# Reading an antibody interface with a DUF190 protein

The starting design was an antibody Fv modelled against a DUF190 domain-containing protein from Chromatiaceae. Its heavy chain lay mostly over target loops, while its light chain reached across to the neighbouring helices.

Target: MSDLDTGPAAETDHAQTDRERGSENRLVWATMVRVYLTESDRGLKSLLKCLHDELGVLGATVTRGVAGFGASGVVHSAGLMDLATDLPLVLEFFDRPDRARIAIDRIKAFVEPSHIVSWSVSVECDDPARASH

Starting design: VH: QVQLQQSGAELMKPGASVKISCKATGYTFINYKIEWVKQRPGHGLEWIGEILPRDGKTHYNEKFKGKATFTADKSSNTAYMQLSSLTSEDSAVYYCARLDYSEDFEIDYWGQGTSVTVSS VL: DIKMTQSPSSMYASLGERVTITCKASQDVDDELNWFQQKPGKSPKTLIYRADKLEDGVPSRFSGSGSGQDYSLTISSLEYEDMGIYYCLQLFYKVPTFGSGTKLEIK

Here is the predicted structure of the unmutated complex.
């Protein structure tokens, strides 16, 4: 009764089970990309067009911030001062890691590289063929 | 009512630096970008870059990085462009212009131009 | 950078004539196209913004048209004061680019 082994094999089995559940739950690895801009920056519309027409990303979302600051330290804010008209913008999209790398390299023509942030995410997917590849 | 008044003509020697001013009147200076444009006879118009006076944010045409430097003085409503290491290729008329970004992007007002001549 | 090709590079026209100047972008610029006039010895003056919007104070004989990559500026009835160089400019991409210009001279 006391011969149960709770050593490293249990941790290995748990990690393997999580990967298998991910596959069974049809999780797909992707890269989330965020681009930080402000309203005064030219290139948002052409960047969206590039993502849609040239790169074929399925979706992208632009969020307008209510406040923020960059390297200058000047705060951009709606309603803080009547003159605050250059609000932060965040463009985000995700794609397969290989496609996201191509997109990041391409969009460097539209924005400063230091304004592009990316990280790994898991995406729910209904197609087992897509999930395996 | 909107005016962009530029500094006067400059005659310069090669290797020198020059600073061109653009004084804005008749509008809220920090709410618009200032664009800088080069015009040489027979070469048309060429965008150098821009500055947003609100926070000093600049963007440069890669062709002019290291050549042009933009600053803005909010207290005097004046934008500046410095050109360094002048050569005969820098002889031109330089314009400042106002960029409106409130809805769509538009250049709506131009300065009178500043002639820079670099003697060989 | 987006190349803006204007045609013709220069032209002569008679007073009262209808004049059309064209501007072709190397890529779609989504109507973010401006037209400027530069009279001899003067700074540029904005005529048209967003491809077809007339700037305040510009005579109604000026009009803009086009979409995508192909744009035109039309002067319905040429007047002597219209002599000068006309430029297009795209503001759709990060780096704005001007057309090479069209010199309009009157016979």
């Amino acid at each position: 009764m006391s011969d149960l082994d709770t050593g490293p094999a249990a941790e290995t089995d748990h990690a393997q089970t999580d990967r298998e559940r991910g596959s069974e739950n049809r999780l797909v690895w992707a890269t989330m990309v965020r681009v930080y801009l402000t309203e005064s920056d030219r290139g948002l519309k052409s960047l969206l067009k590039c993502l849609h027409d040239e790169l074929g990303v399925l979706g992208a979302t632009v969020t307008r911030g209510v406040a923020g600051f960059g390297a200058s330290g000047v705060v951009h804010s709606a309603g803080l001062m009547d003159l605050a008209t250059d609000l932060p913008l965040v463009l985000e999209f995700f794609d397969r890691p290989d496609r996201a790398r191509i997109a990041i390299d391409r969009i460097k023509a539209f924005v400063e590289p230091s304004h592009i942030v990316s990280w790994s995410v898991s995406v729910e997917c209904d197609d087992p063929a897509r999930a395996s590849h | 009512q909107v005016q962009l008044q530029q500094s006067g003509a400059e005659l310069m020697k090669p290797g020198a630096s020059v600073k061109i001013s653009c004084k804005a009147t008749g509008y809220t200076f920090i709410n618009y970008k200032i664009e800088w444009v080069k015009q040489r006879p027979g070469h048309g118009l060429e965008w150098i870059g821009e500055i947003l006076p609100r926070d000093g944010k600049t963007h440069y045409n890669e062709k002019f990085k290291g050549k042009a430097t933009f600053t803005a003085d909010k207290s005097s409503n004046t934008a500046y462009m410095q050109l360094s290491s002048l050569t005969s290729e820098d002889s031109a008329v330089y314009y400042c212009a106002r960029l409106d970004y409130s809805e769509d992007f538009e250049i709506d007002y131009w300065g009178q131009g500043t002639s820079v001549t670099v003697s060989s | 950078d987006i190349k803006m090709t204007q045609s013709p590079s220069s032209m002569y026209a008679s007073l009262g004539e209808r004049v059309t100047i064209t501007c072709k972008a190397s890529q779609d610029v989504d109507d973010e196209l401006n037209w400027f006039q530069q009279k001899p010895g003067k700074s540029p003056k904005t005529l048209i913004y967003r491809a077809d919007k007339l700037e305040d104070g510009v005579p109604s004989r000026f009009s803009g048209s086009g979409s995508g990559q192909d744009y035109s500026l039309t002067i319905s009835s040429l007047e002597y004061e219209d002599m000068g160089i006309y430029y297009c400019l795209q503001l759709f991409y990060k780096v704005p680019t001007f057309g090479s210009g069209t010199k309009l001279e009157i016979k």

Binder residues carry H: or L: for the heavy or light chain, and target residues have no prefix. Numbering is sequential along each chain. All structures and binding changes here are computational predictions, not observations.

The target's R42 sat between the chains, forming salt bridges with H:E35 and H:E50. To one side, H:K57 met a polar patch around S40 and D86. To the other, CDR-L3 rested against S46 and F110. Each step altered the template, meaning the best design up to that point.

## The charges around R42

Step 1 combined H:N31->G, H:K57->R and H:L99->H. H:K57 had hydrogen-bonded to T38 and S40 and formed salt bridges with D41 and D86. H:N31 had only grazed L83 and T85, as H:L99 had R42. What the trio did, basically, was sharply reduce predicted binding. No reliable bound structure emerged, so contacts could not reveal the culprit.

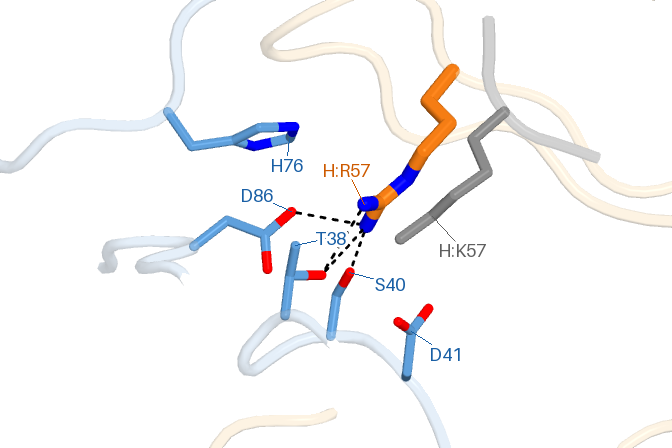
H:K57->R near T38, S40, D41 and D86, with the old side chain gray, the new one orange and target residues blue. The close-ups each come from a single predicted structure, whose polar contacts are dashed; the discussion ignores those that don't recur across predictions.

Step 2, H:E35->K, reversed the charge of a salt-bridge partner of R42. As a result, computed affinity decreased steeply. The binder could no longer be placed with confidence, plausibly because lysine repelled the arginine that glutamate had attracted.

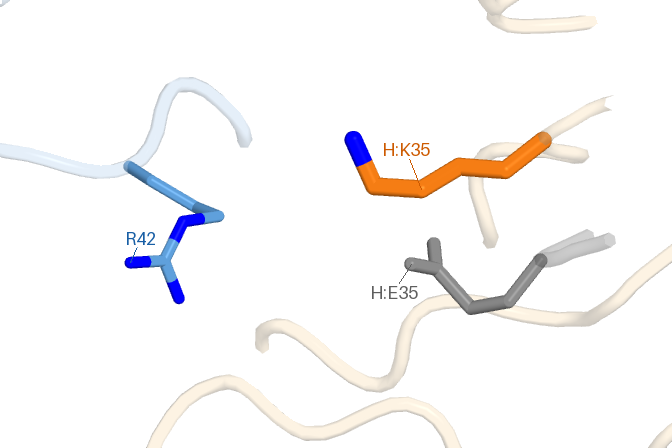
H:E35->K beside the target's R42.

## CDR-L3 and CDR-H3

Step 3 made L:F92->V. The phenylalanine had lain against K45, S46 and K49, with its backbone hydrogen-bonded to S46. Relative to the template, valine made the predicted interaction stronger, and it was carried forward. It only brushed R42, G43, S46 and F110, but contacts shifted elsewhere: H:Y101 gained a hydrogen bond to the T85 backbone and L:Q27 to R106, while H:D104 lost its salt bridge with K45. Removing bulk may have let the whole Fv settle differently.

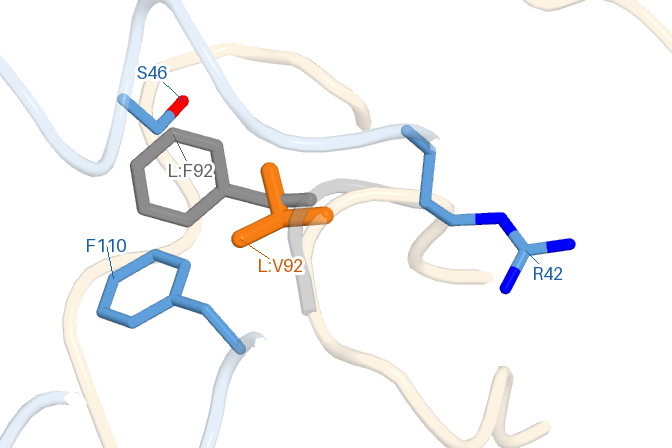
L:F92->V near R42, S46 and F110, with the old binder laid onto the new pose.

Step 4 tried H:Y101->G, at a tyrosine that touched E39 and S40 besides bonding to T85. With glycine swapped in, the design ended up a weaker predicted binder. The position kept no stable target contact, suggesting that a side chain was needed to reach these loops.

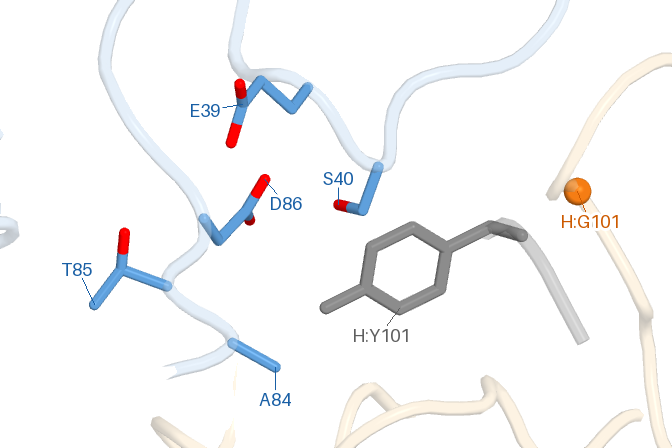
H:Y101->G near E39, S40 and T85.

Consider step 5, which paired H:Y101->F at that same tyrosine with L:V92->L at the lightly engaged valine. Modelled affinity was lowered. H:F101 still touched S40 but lacked the hydroxyl for bonding to T85, and L:L92 leaned on S46 and F110. Either the missing hydroxyl or the added bulk could have been responsible.

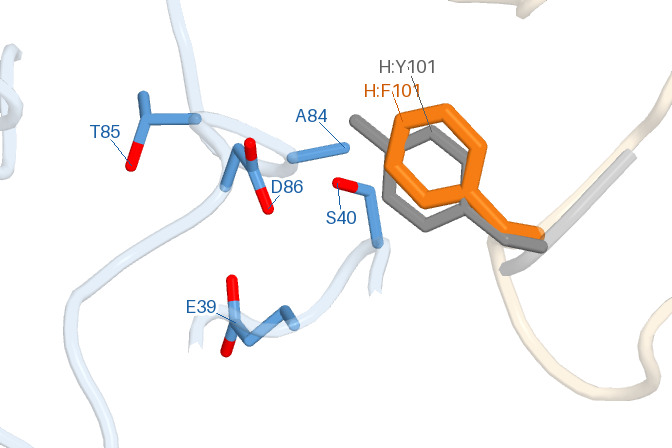
H:Y101->F near E39, S40 and T85.

## CDR-H2 and the walls around R42

Step 6 made H:R54->K, where arginine had a salt bridge with D82 and a hydrogen bond to the A84 backbone. Predicted binding more or less stayed put, and the template was retained. Lysine kept just the salt bridge, so a flexible positive side chain apparently sufficed.

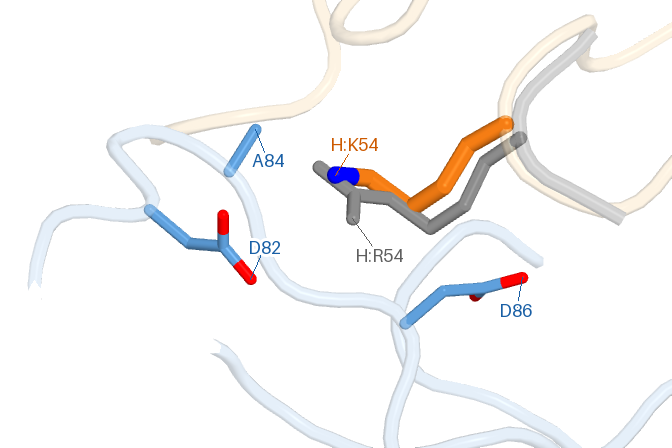
H:R54->K near D82, A84 and D86.

Step 7 combined H:F105->R and L:P96->G. The phenylalanine had covered S40, D41 and R42, and the proline had also rested on R42. What the pair did was reduce expected binding. H:R105 held on to R42 alone, which L:G96 scarcely reached. Thinning the walls around an arginine while adding positive charge probably made the pocket less welcoming.

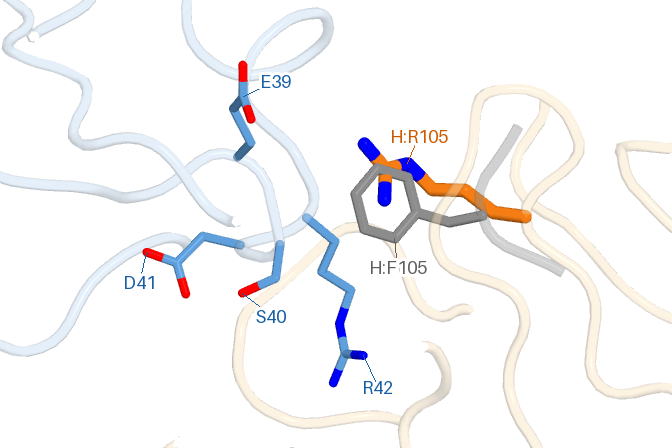
H:F105->R beside E39, S40, D41 and R42.

Step 8 was H:D55->P. The aspartate had touched V74 and hydrogen-bonded to H76, close to the like-charged D86. Computed affinity roughly held, and the substitution was not adopted. Proline lay against V74 and H76, perhaps trading the hydrogen bond for less repulsion. The bond from H:Y101 to T85 also vanished, so it was apparently not indispensable.

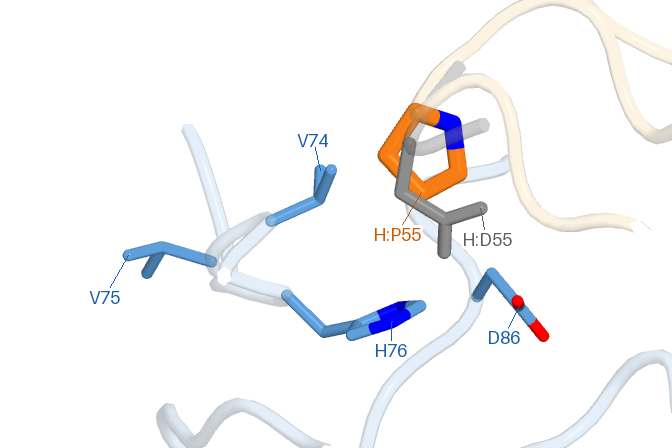
H:D55->P near V74, H76 and D86.

## The light chain and the helices

Step 9 brought together H:N31->S, L:L91->Y and L:K94->M. H:N31 had rested on A84, and L:L91 had skimmed R42. L:K94 had lain along A109, F110 and V111, with hydrogen bonds to R42, K108 and A109. The set made the modelled interaction stronger and became the template.

L:Y91 now pressed against R42 and hydrogen-bonded to it. L:M94 kept its backbone bonds to R42 and A109 while touching F110, V111 and E112, and H:S31 hardly met A84. A better grip on R42 is a plausible explanation, although the tyrosine was not tested alone.

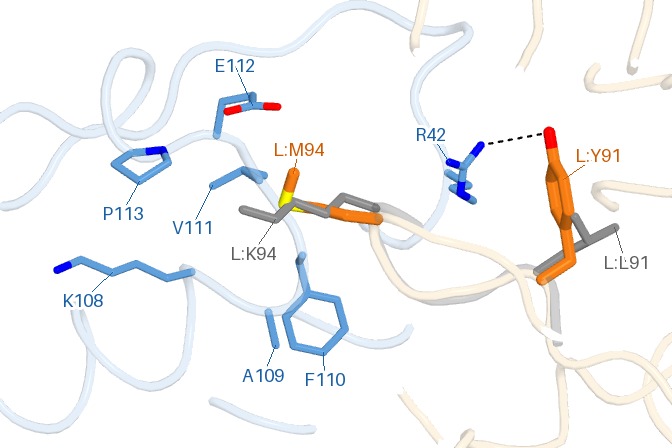
L:K94->M and L:L91->Y near R42 and the stretch from K108 to P113.

Step 10 paired H:R54->K with L:D30->F. The arginine had bonded to the A84 backbone, while the aspartate had a hydrogen bond to S46 and a salt bridge with K49. With both swapped in, the design ended up a stronger predicted binder and took over as the template.

H:K54 kept the backbone bond and nestled against A84 and T85. L:F30 covered S46, C50 and F110, as L:V92 closed on F110 and L:Y93 on R106. Since H:R54->K alone had changed little on an earlier template, the gain more likely came from the ring covering a partly hydrophobic patch.

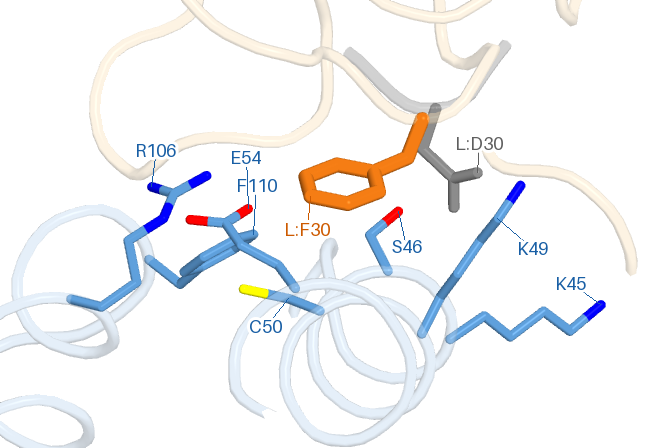
L:D30->F near S46, K49, C50 and F110.

Consider step 11, with H:L52->K, H:D55->E and L:F30->D. The old residues had contacted D86, H76 and the patch around C50, respectively. Relative to the template, predicted affinity was greatly lowered. L:D30 regained its polar contacts with S46 and K49 but left C50 and F110. H:E55 still bonded to H76, and H:K52 touched S40 and D86, while H:K57 lost its hydrogen bonds to T38 and S40. Disturbing both sides of the interface may explain the size of the drop.

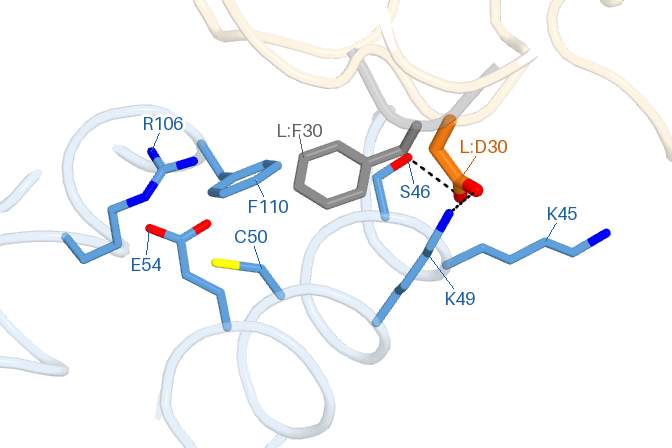
L:F30->D near S46, K49, C50 and F110.

## Hydrogen bonds across both chains

Step 12 combined H:Y101->F and L:Y93->N. H:Y101 had bonded to the T85 backbone. L:Y93 had spread over R106, A109 and F110, hydrogen-bonding to R106 and, through its backbone, to R42. What happened to computed binding was that it went far down. H:F101 kept E39 and S40 but lost T85, and L:N93 merely grazed R42, A109 and F110. Other designs with H:Y101->F suffered less, which points tentatively to the loss of the light-chain ring.

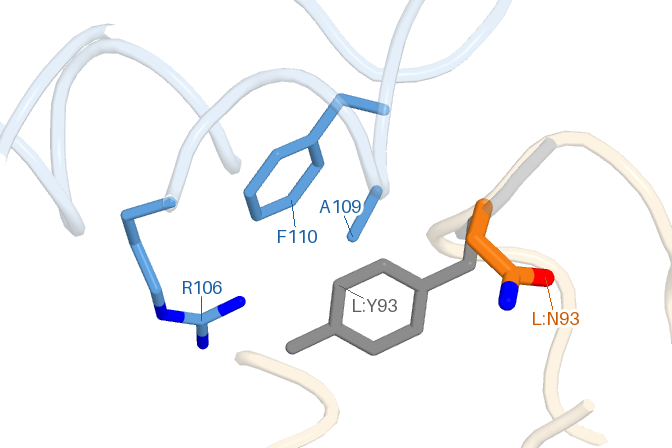
L:Y93->N beside R106, A109 and F110.

Step 13 made H:K57->H, L:D28->I and L:E32->D. The lysine had linked T38, S40, D41 and D86, whereas L:D28 had only brushed R106, and L:E32 S46. The effect, basically, was to reduce predicted binding. H:H57 found no lasting contact, and both light-chain positions stayed peripheral. Histidine, shorter and mostly neutral, was probably a poor stand-in for lysine between acidic residues.

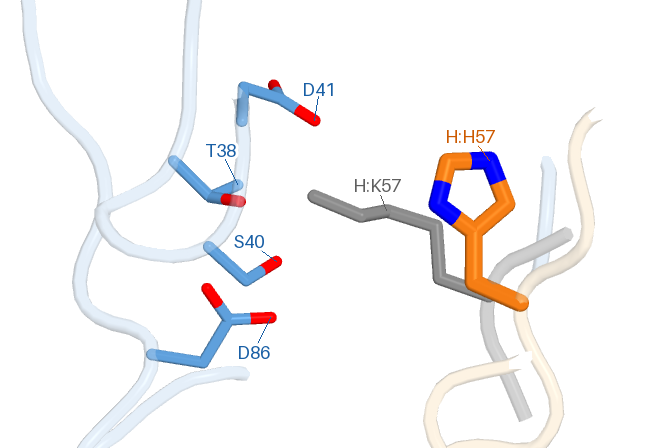
H:K57->H near T38, S40, D41 and D86.

Step 14 tried L:M94->K, where methionine had touched V111 and E112 and made backbone bonds to R42 and A109. Modelled affinity held about level, and methionine stayed. Lysine preserved those contacts and added a bond to the K108 backbone. This position seemed to work mainly through its main chain, which strengthens the case for L:Y91 in step 9.

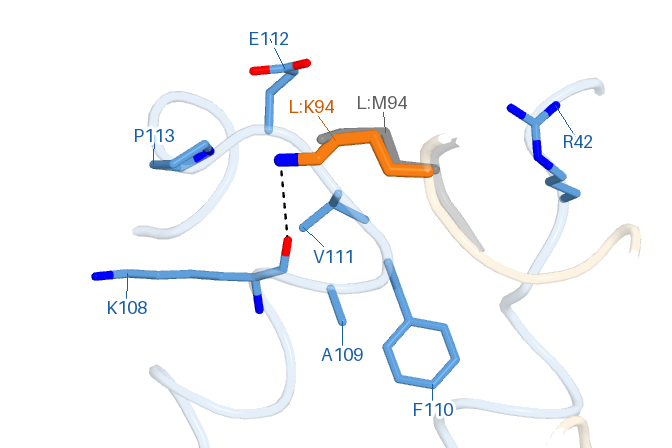
L:M94->K near R42, K108, A109, V111 and E112.

## The aromatic contacts

Step 15 was H:Y101->V, again at the tyrosine spanning E39, S40 and T85. Relative to the template, it made the predicted interaction weaker. Valine reached only S40, suggesting that a short hydrophobic side chain could not bridge the two loops.

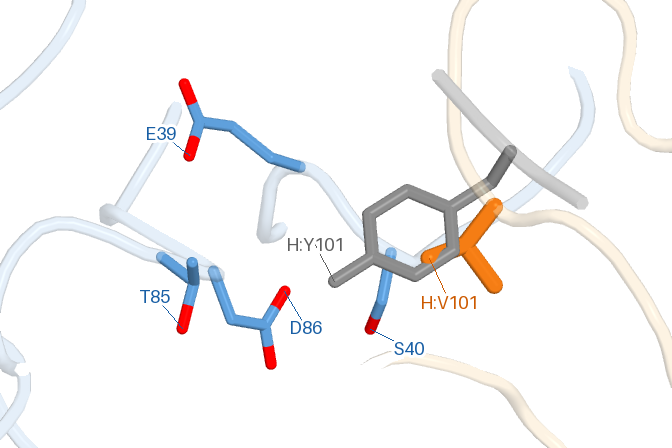
H:Y101->V near E39, S40 and T85.

Step 16 combined L:F30->L, L:Y91->S and L:V92->S. L:F30 had covered S46, C50 and F110, L:Y91 had held R42, and L:V92 had touched F110. With these swapped in, the design ended up a weaker binder in the model. Leucine retained the patch and added K49, and L:S92 hydrogen-bonded to S46, but L:S91 scarcely reached R42. L:Y93 also lost its backbone bond to R42, so a looser hold on that arginine was a likely contributor.

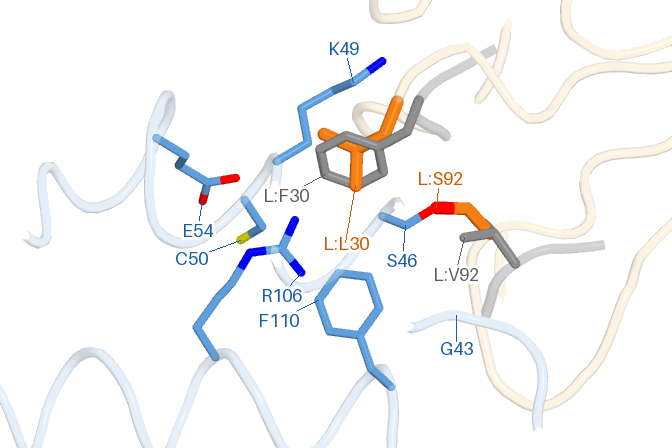
L:F30->L and L:V92->S near S46, K49, C50 and F110.

Consider step 17, which paired H:Y101->F, at the link to T85, with L:F30->D, at the ring over C50 and F110. Expected affinity was lowered. H:F101 touched only S40, and L:D30 returned to S46 and K49, while L:V92 drew away from F110 and L:Y93 no longer leaned on R106. The restored salt bridge with K49 apparently could not offset the combined losses.

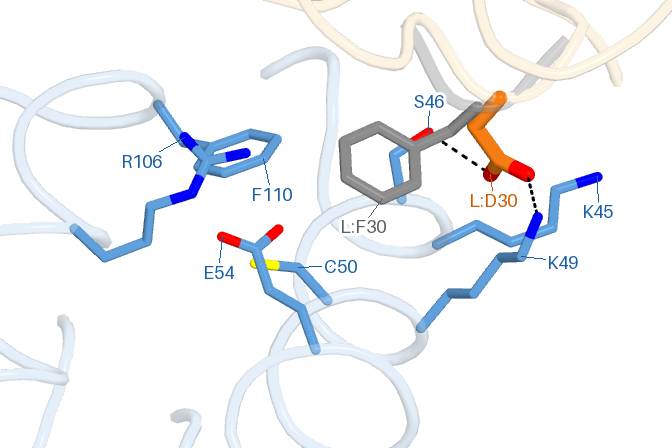
L:F30->D near S46, K49, C50, R106 and F110.

## The whole interface

The best design was the template from step 10, predicted to bind far better than the start, with a confidently modelled interface. It carried H:N31->S, H:R54->K, L:D30->F, L:L91->Y, L:F92->V and L:K94->M.

Final design: VH: QVQLQQSGAELMKPGASVKISCKATGYTFISYKIEWVKQRPGHGLEWIGEILPKDGKTHYNEKFKGKATFTADKSSNTAYMQLSSLTSEDSAVYYCARLDYSEDFEIDYWGQGTSVTVSS VL: DIKMTQSPSSMYASLGERVTITCKASQDVFDELNWFQQKPGKSPKTLIYRADKLEDGVPSRFSGSGSGQDYSLTISSLEYEDMGIYYCLQYVYMVPTFGSGTKLEIK

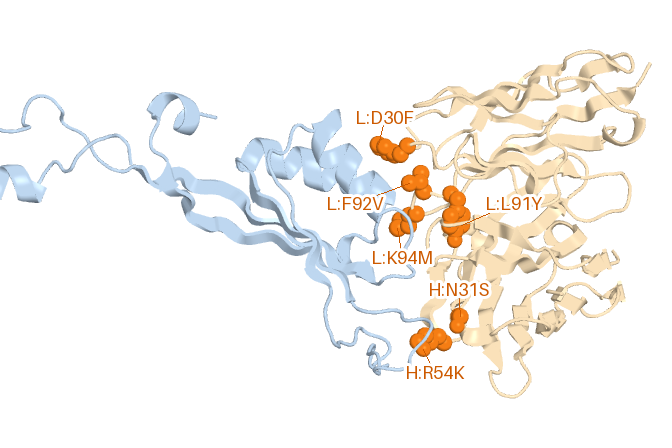
The final complex, with the target pale blue, the binder pale orange and side chains that differ from the start as orange spheres.

The predictions favor a binder that encloses R42, with acid nearby at H:E35 and H:E50 and rings around it at H:F105, L:Y91 and L:P96. On the adjoining loops, they favor lysine at H:57 for D41 and D86, and tyrosine at H:101 to reach from S40 to T85. On the helices, they favor a hydrophobic ring at L:30 over C50 and F110, tyrosine at L:93 against R106, and a compact valine at L:92. Several of these preferences rest on combined substitutions, and H:E50 was never varied.

There was more latitude at H:54, H:55 and L:94, where single substitutions changed little. The predictions argue against adding positive charge beside R42, shrinking the rings that surround it, or giving up hydrophobic cover of F110 for a salt bridge to K49.